# Mutating a two-helix minibinder against a phage regulatory CII family protein

The target, a phage regulatory CII family protein from Pseudomonadota: MKPDQKRRWHAMHARRLIAACGGLDESAGVCRVQKSQLSDYQSPHVEAFMPADVMADLEAYAGEPIYSRALVGELPEAAPVCLTEEVCDVVESAADLQRQVRRALADGSITPAEREALQRSHADLLAELAQVGAELARGA

The starting binder, 67 residues long: SKERAEKIYNSLKKGLEKHKSESLEDIDDYYDDGDSDDKEELVEFVEDLFDEALKKLYEIAEKVLNQ

A model of the two together, with the target as the first chain:
């Protein structure tokens, strides 16, 4: 996210949270910062970001995690590695090995660079098999 | 479960064997003249890659299914 987009994004969510608390005066009454600082957090023209403790106080008052829910949505979720996905990864890596063999044949013979690429894909395949093994041991 | 682990093992074994077999067929199709030093080297290399993966799969399955 570019810096100016980041300021606008944070300003928008701070504004939503402060509005949910009833405005600047109500919000200032339930956190450690004054109305002027809260106003800065809602401005896309000021580089001022709401501190986590202020956000927590305001969300508790509003009864809804308006800003922190949006923050979680911007982070890539750590996808739980499921056994079905790991099995698919192994099959896909095996297909990738086969495709690389075809590419090496198209070049006429296996070069040192092509050999190294095949070896890297093979190492990935072995690592993915180990992940399947870990999940099967966990499920046993 | 043991049954689930056996089903997954059989599925992965089939997939690895399929891609190994197809890769070796592609090599045979490319080298019309039959055997050459380049063909033999590539066959051995590809066989070693897939066989090592199949060996690892077998070791994983043996560990899980014998517990």
């Amino acid at each position: 996210m570019k810096p100016d987009q980041k300021r606008r994004w944070h300003a928008m969510h701070a504004r939503r949270l402060i509005a949910a608390c009833g405005g600047l005066d109500e919000s200032a009454g339930v956190c450690r910062v004054q109305k002027s600082q809260l106003s800065d957090y809602q401005s896309p023209h000021v580089e001022a970001f709401m501190p986590a403790d202020v956000m927590a106080d305001l969300e508790a008052y509003a009864g809804e995690p308006i800003y922190s829910r949006a923050l979680v949505g911007e982070l890539p979720e750590a996808a739980p590695v499921c056994l079905t996905e790991e099995v698919c990864d192994v099959v896909e890596s095996a297909a990738d090995l086969q495709r690389q063999v075809r590419r090496a044949l198209a070049d006429g013979s296996i070069t040192p660079a092509e050999r190294e690429a095949l070896q890297r894909s093979h190492a990935d395949l072995l690592a993915e098999l180990a992940q399947v093994g870990a999940e099967l041991a966990r499920g046993a | 479960s043991k049954e689930r682990a056996e089903k997954i093992y059989n599925s992965l074994k089939k997939g690895l064997e399929k891609h190994k077999s197809e890769s070796l067929e592609d090599i045979d199709d490319y080298y019309d003249d039959g055997d050459s030093d380049d063909k033999e080297e590539l066959v051995e290399f590809v066989e070693d890659l897939f066989d090592e993966a199949l060996k690892k799969l077998y070791e994983i399955a043996e560990k899980v299914l014998n517990q």

The site was largely helical, with a nonpolar strip running through target V90, L97, V101, L105, I110, L118, L125, L129 and L136, bordered by polar Q98, R102, R115 and H122. The binder met it with two helices and the loop between them. All structures and binding effects described here came from computation, not measurement.

Each variant was made from, and compared with, the best design up to that point, called the template. Mutations always refer to the binder.

## E52->R

With E52->R, predicted binding came out weaker than for the starting template. On helix 2, E52 had rested against target H122 and L126, whereas arginine reached only H122. The lost L126 contact or the reversed charge may have been responsible.

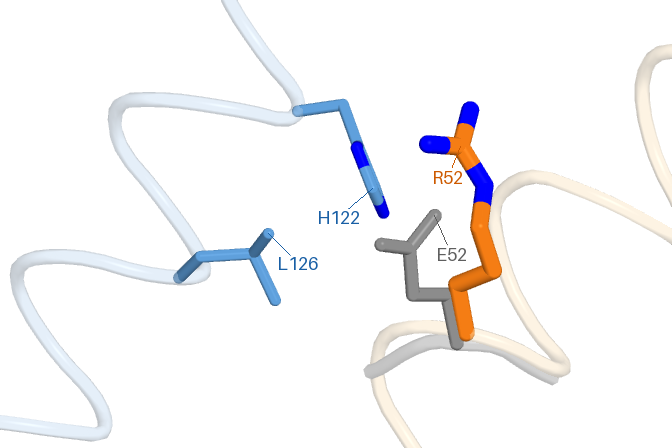
E52->R near target H122 and L126, with the old side chain gray, the new one orange and target residues blue. Dashes in these pictures mark polar contacts in a single prediction; only those that persist from model to model count as bonds in the text.

## A5->M/D26->W/I60->L

A5->M/D26->W/I60->L appeared to leave predicted affinity far lower, and the binder could not be placed reliably. In the template, A5 of helix 1 grazed target L136, loop residue D26 formed a salt bridge with target R102, and I60 of helix 2 lay against target L129 and G133. Tryptophan could not keep that charge pair, but the three effects were inseparable.

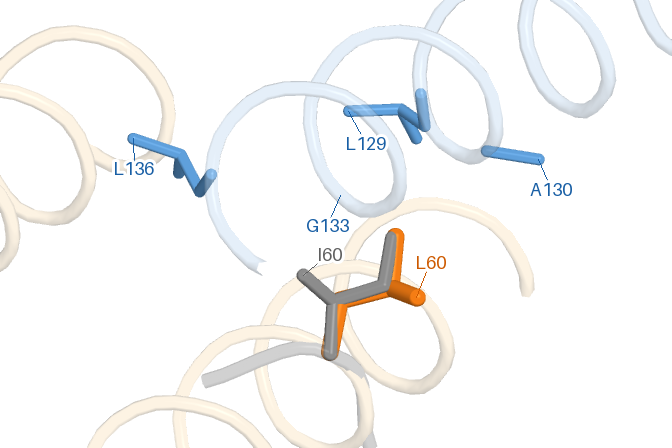
I60->L beside target L129, A130, G133 and L136.

## L42->F

Computed against the template, L42->F was positive for binding. On helix 2, leucine had touched target L105 and I110; phenylalanine kept these and added V101 and L118, suggesting that the ring filled this nonpolar patch more completely. Binder F45 lost touch with target I110, while binder Y30 and E52 gained hydrogen bonds to the target's G108 backbone and H122, respectively. This variant became the template.

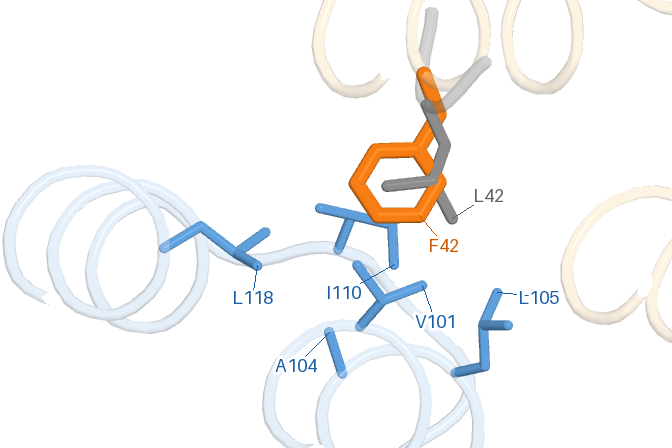
L42->F among target V101, A104, L105, I110 and L118.

## I27->W/K56->L

For I27->W/K56->L, modelled affinity improved over the template. On helix 2, leucine kept lysine's contacts with target L126 and L129, though not A130, and plausibly suited those nonpolar neighbours better. In the loop, I27 had leaned on target V101, whereas tryptophan only brushed L105.

Binder D26 lost its salt bridge with target R102, which now formed backbone hydrogen bonds with binder E22 and S23. Neither mutation could be credited alone, and both were carried forward.

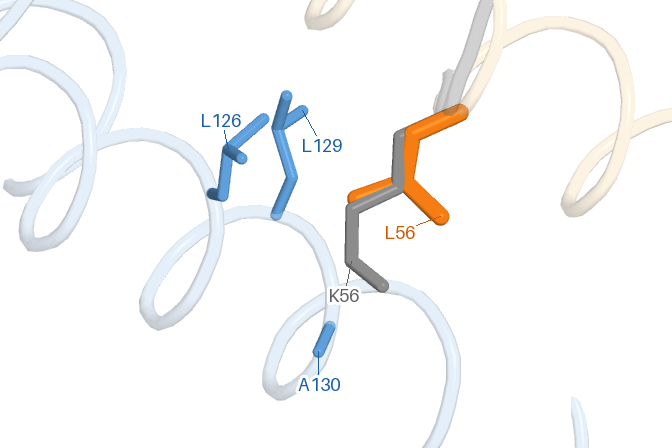
K56->L near target L126, L129 and A130, with the old binder superimposed on the new pose.

## E25->M/Y31->Q

In our computational screen, E25->M/Y31->Q was predicted to weaken binding. Loop residue E25 had made a backbone hydrogen bond with target R102, which methionine scarcely reached. Position 31, also in the loop, had no lasting contact before or after. Binder D26 regained its salt bridge, but F42 lost target L105, so an unfavorable shift around the loop was one possible cause.

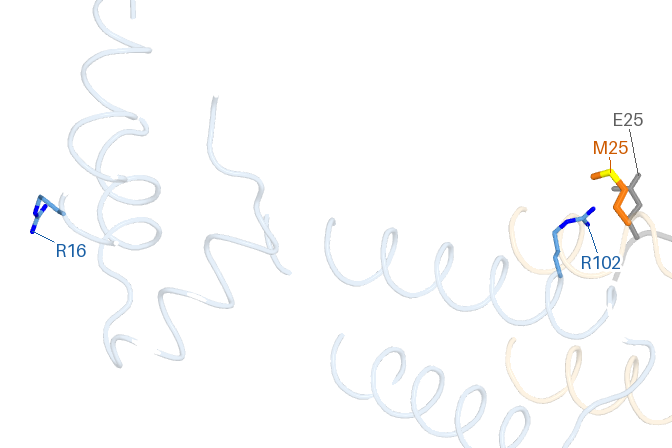
E25->M near target R16 and R102.

## F45->N

The F45->N substitution reduced predicted affinity for the target. The helix 2 phenylalanine had lain against target L118 and Q119, while asparagine merely skimmed R115. A small polar amide probably could not replace the ring's broad nonpolar surface.

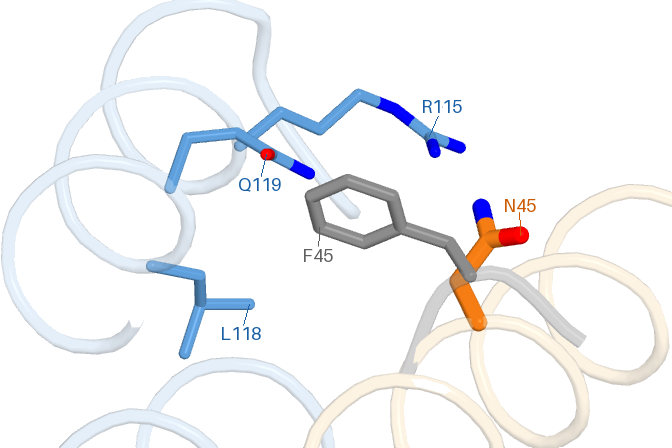
F45->N beside target R115, L118 and Q119.

## D26->Y

With D26->Y, predicted binding came out about equal to the template's. Neither aspartate nor tyrosine engaged the target consistently from this loop position, which fitted the indifferent result. The template was kept.

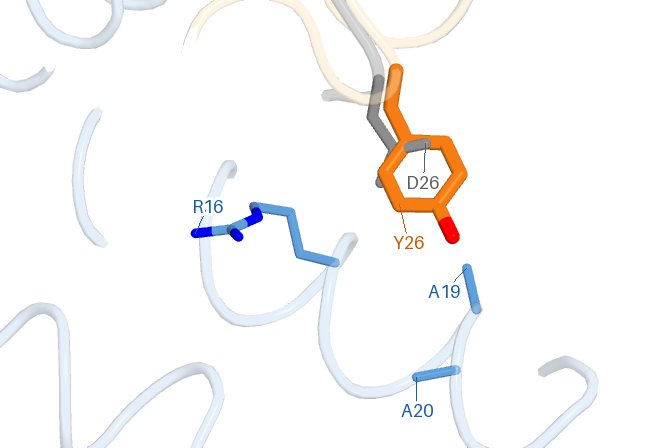
D26->Y near target R16, A19 and A20.

## F45->I/F50->L/E52->Q

It seemed that F45->I/F50->L/E52->Q left predicted affinity much lower, with no dependable binding mode. Along helix 2, F45 had covered target L118 and Q119, F50 had met L97, and E52 had hydrogen-bonded to H122. Replacing two rings with smaller aliphatic groups may have left the interface underfilled, though the lost charge could also have mattered.

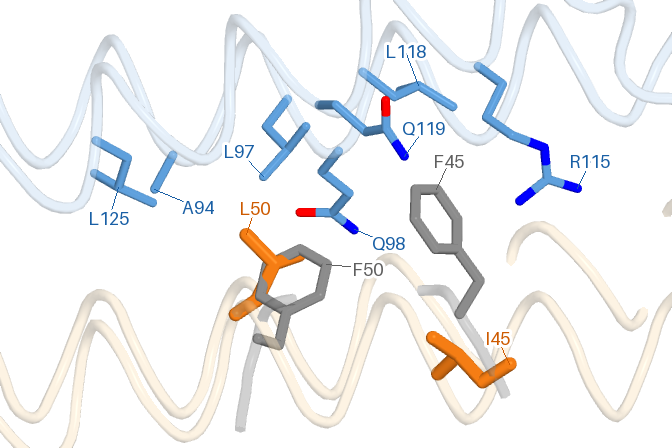
F50->L and F45->I with target A94, L97, Q98, R115, L118, Q119 and L125.

## E52->R/L56->K/L57->I

The computed outcome of E52->R/L56->K/L57->I was strongly negative for binding, and the complex was left undefined. On helix 2 of the template, E52 bonded to target H122, L56 touched L126 and L129, and L57 also met L129. The variant repeated an unfavorable arginine and restored a charge beside target leucines; either may have contributed, as may the branching of isoleucine.

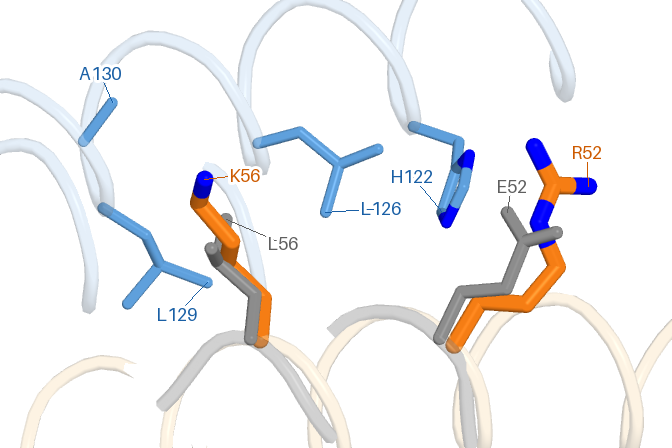
L56->K and E52->R near target H122, L126, L129 and A130.

## E25->L/Y30->S/F42->L

Under E25->L/Y30->S/F42->L, modelled affinity was greatly diminished. On helix 2, F42 had touched target A104, L105, I110 and L118; leucine reached L105, S109 and I110. In the loop, L25 lacked E25's backbone hydrogen bond with target R102, and S30 lost Y30's faint contact with L105. Binder S23 also let go of target R102, and binder L57 of L129. The result agreed with the earlier preference for F42, without isolating it.

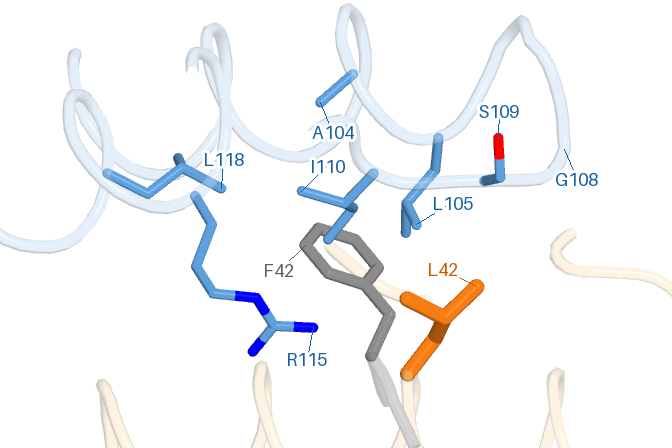
F42->L among target A104, L105, G108, S109, I110, R115 and L118.

## E22->G

E22->G was predicted to weaken binding severely, leaving the binder's position uncertain. Near the end of helix 1, E22 had hydrogen-bonded to target Q98 and made a backbone hydrogen bond with R102. Glycine removed the carboxylate and probably also loosened the helix that held these interactions in place.

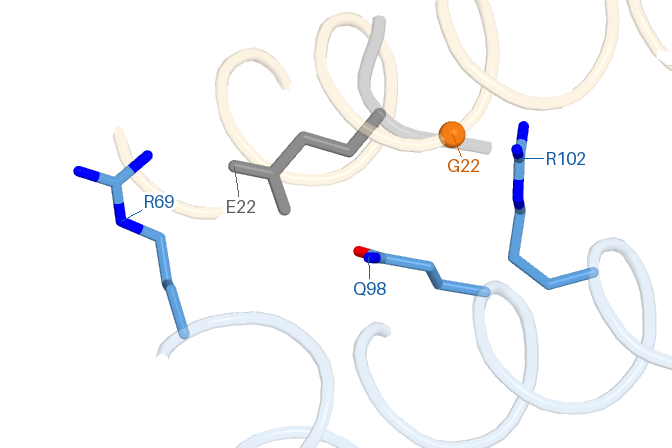
E22->G near target R69, Q98 and R102, with the variant superimposed on the earlier pose.

## D26->Y/D38->E/F50->W

The D26->Y/D38->E/F50->W combination enhanced predicted affinity. On helix 2, F50 had touched target L97, and the larger tryptophan extended to A94 and Q98 as well. Position 38, on the same helix, traded a marginal contact with target R115 for one with I110. In the loop, Y26 settled against target R15 and A19, where aspartate had been unengaged.

Binder K18 gained a salt bridge with target E64, though close to the like-charged R69, and binder E22 met target R16. Contacts from binder R4, L16 and F42 to target L83, L125 and A104, respectively, were lost. Since D26->Y alone had been neutral, W50 was a plausible contributor, but the mutations may have cooperated. All three entered the template.

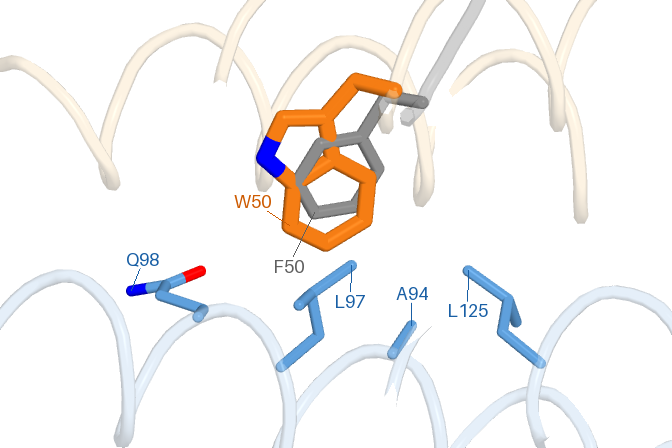
F50->W beside target A94, L97, Q98 and L125.

## E22->I/F45->G/L49->S

With E22->I/F45->G/L49->S, predicted binding came out far weaker, and no trustworthy complex emerged. Binder E22 had paired with target R16 and bonded to Q98 and R102. On helix 2, F45 had covered target R115, L118 and Q119, and L49 had rested on H122. Removing polar anchoring and nonpolar bulk together probably undermined both helices' hold.

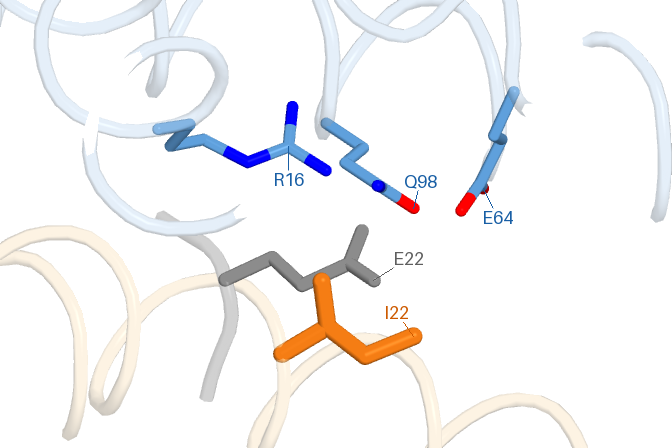
E22->I near target R16, E64 and Q98.

## S23->L/Y31->Q/V64->H

S23->L/Y31->Q/V64->H appeared to leave modelled affinity much lower, with the binding geometry unresolved. S23 of helix 1 had sat against target V101, with a backbone hydrogen bond to R102. Loop residue Y31 by now lay across target L105, G108, S109 and I110, and V64 of helix 2 touched L136. Crowding at 23 or added polarity at 31 and 64 could each have explained the loss.

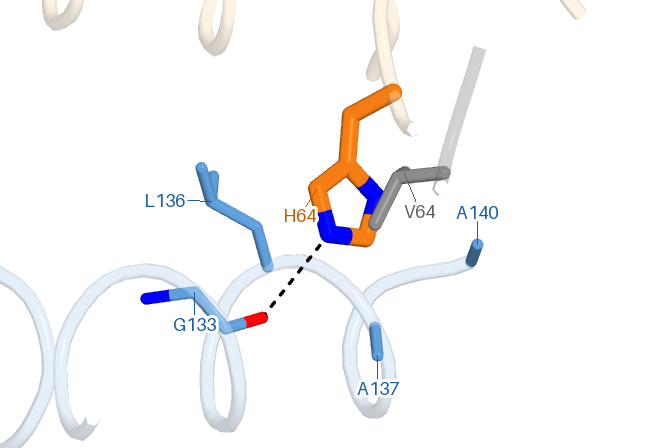
V64->H beside target G133, L136, A137 and A140.

## D29->E/F42->Y

Computed against the template, D29->E/F42->Y was negative for binding. The longer acid at loop position 29 switched its salt bridge from target R15 to R102. On helix 2, tyrosine kept target L105 and I110 but exchanged L118 for V101, perhaps because its hydroxyl suited the nonpolar patch poorly. Binder Y26 moved toward target Q98 and R102, while binder K18 and E22 lost contacts with target E64 and R16, so rearrangement may have mattered too.

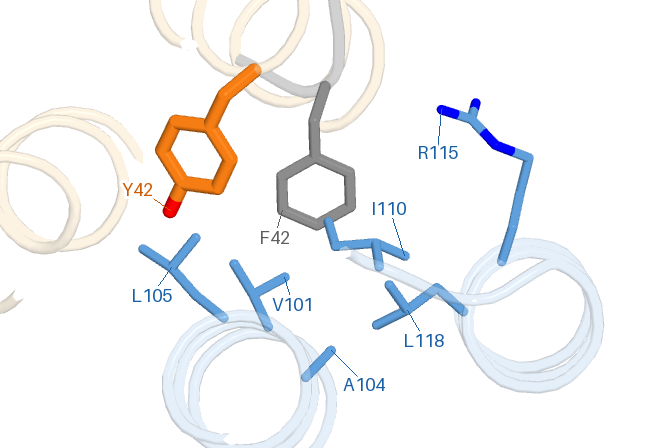
F42->Y among target V101, A104, L105, I110, R115 and L118.

## Y26->N/D32->E/L49->T

For Y26->N/D32->E/L49->T, predicted affinity fell far below the template's. In the loop, asparagine gave up Y26's contacts with target R15 and A19, and E32 lost D32's slight touch on target H45. On helix 2, threonine preserved leucine's contact and backbone hydrogen bond with target H122.

Binder Y30 shifted to target R102, L105 and A106, and the K18 salt bridge with target E64 disappeared. These changes suggested a displaced loop, although threonine's smaller size and poorer helix propensity could not be excluded.

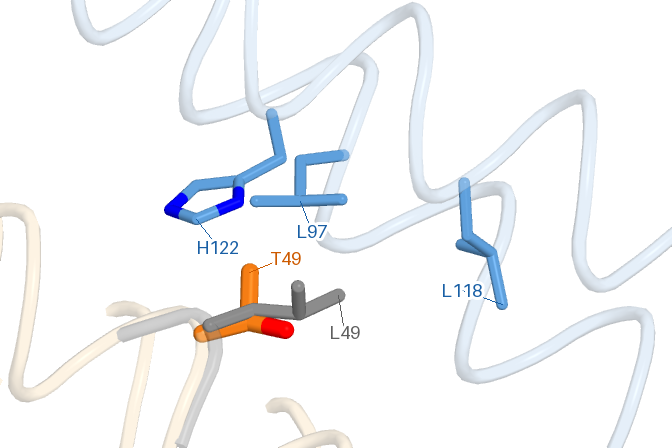
L49->T near target L97, L118 and H122.

## E22->G/E59->Q

E22->G/E59->Q was predicted to weaken binding sharply, and the binder found no well-defined placement. E59 on helix 2 had made no persistent contact, whereas E22 had engaged target R16, Q98 and R102, despite lying near the target's acidic E64. Given its earlier effect alone, glycine at 22 was the likelier cause.

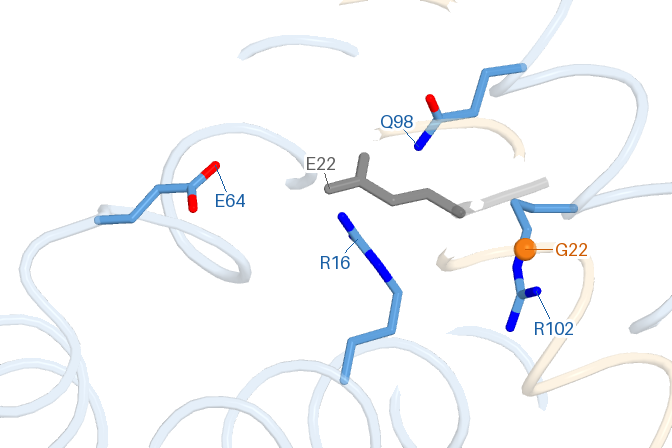
E22->G near target R16, E64, Q98 and R102, with the variant superimposed on the earlier pose.

## The final design

The best design overall carried D26->Y/I27->W/D38->E/L42->F/F50->W/K56->L. It was predicted to bind far better than the starting binder, with a confidently modelled interface.

Its sequence: SKERAEKIYNSLKKGLEKHKSESLEYWDDYYDDGDSDEKEEFVEFVEDLWDEALKLLYEIAEKVLNQ

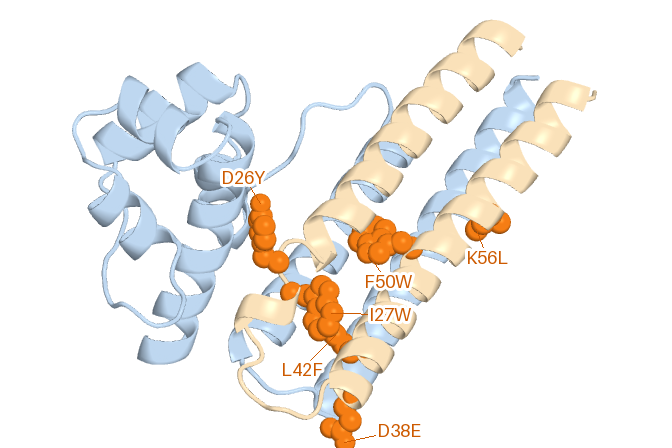
The final complex, with the target pale blue, the binder pale orange and side chains that differ from the start as orange spheres.

## What the target asks of a binder

The predictions favored large nonpolar side chains along binder helix 2. Single mutations supported F42 against target L105, I110 and L118, and F45 against L118 and Q119. W50 beside target L97 and L56 beside L126 and L129 were favored only within combinations. Binder L49, I60 and V64 continued this face, though none was tested alone.

Polar anchoring was favored at binder E22, facing target R16, Q98 and R102, and glutamate was preferred to arginine at 52, beside target H122. In the final loop, binder Y26 and Y31 supplied aromatic contacts, and E25 and D29 paired with target R16 and R15, although these loop contacts shifted between models.

The clearest things to avoid, by these predictions, were glycine at 22, a small polar residue at 45, arginine at 52 and a return to leucine at 42. Tyrosine at 42 and smaller side chains at 49 or 50 were also suspect, but appeared only alongside other mutations.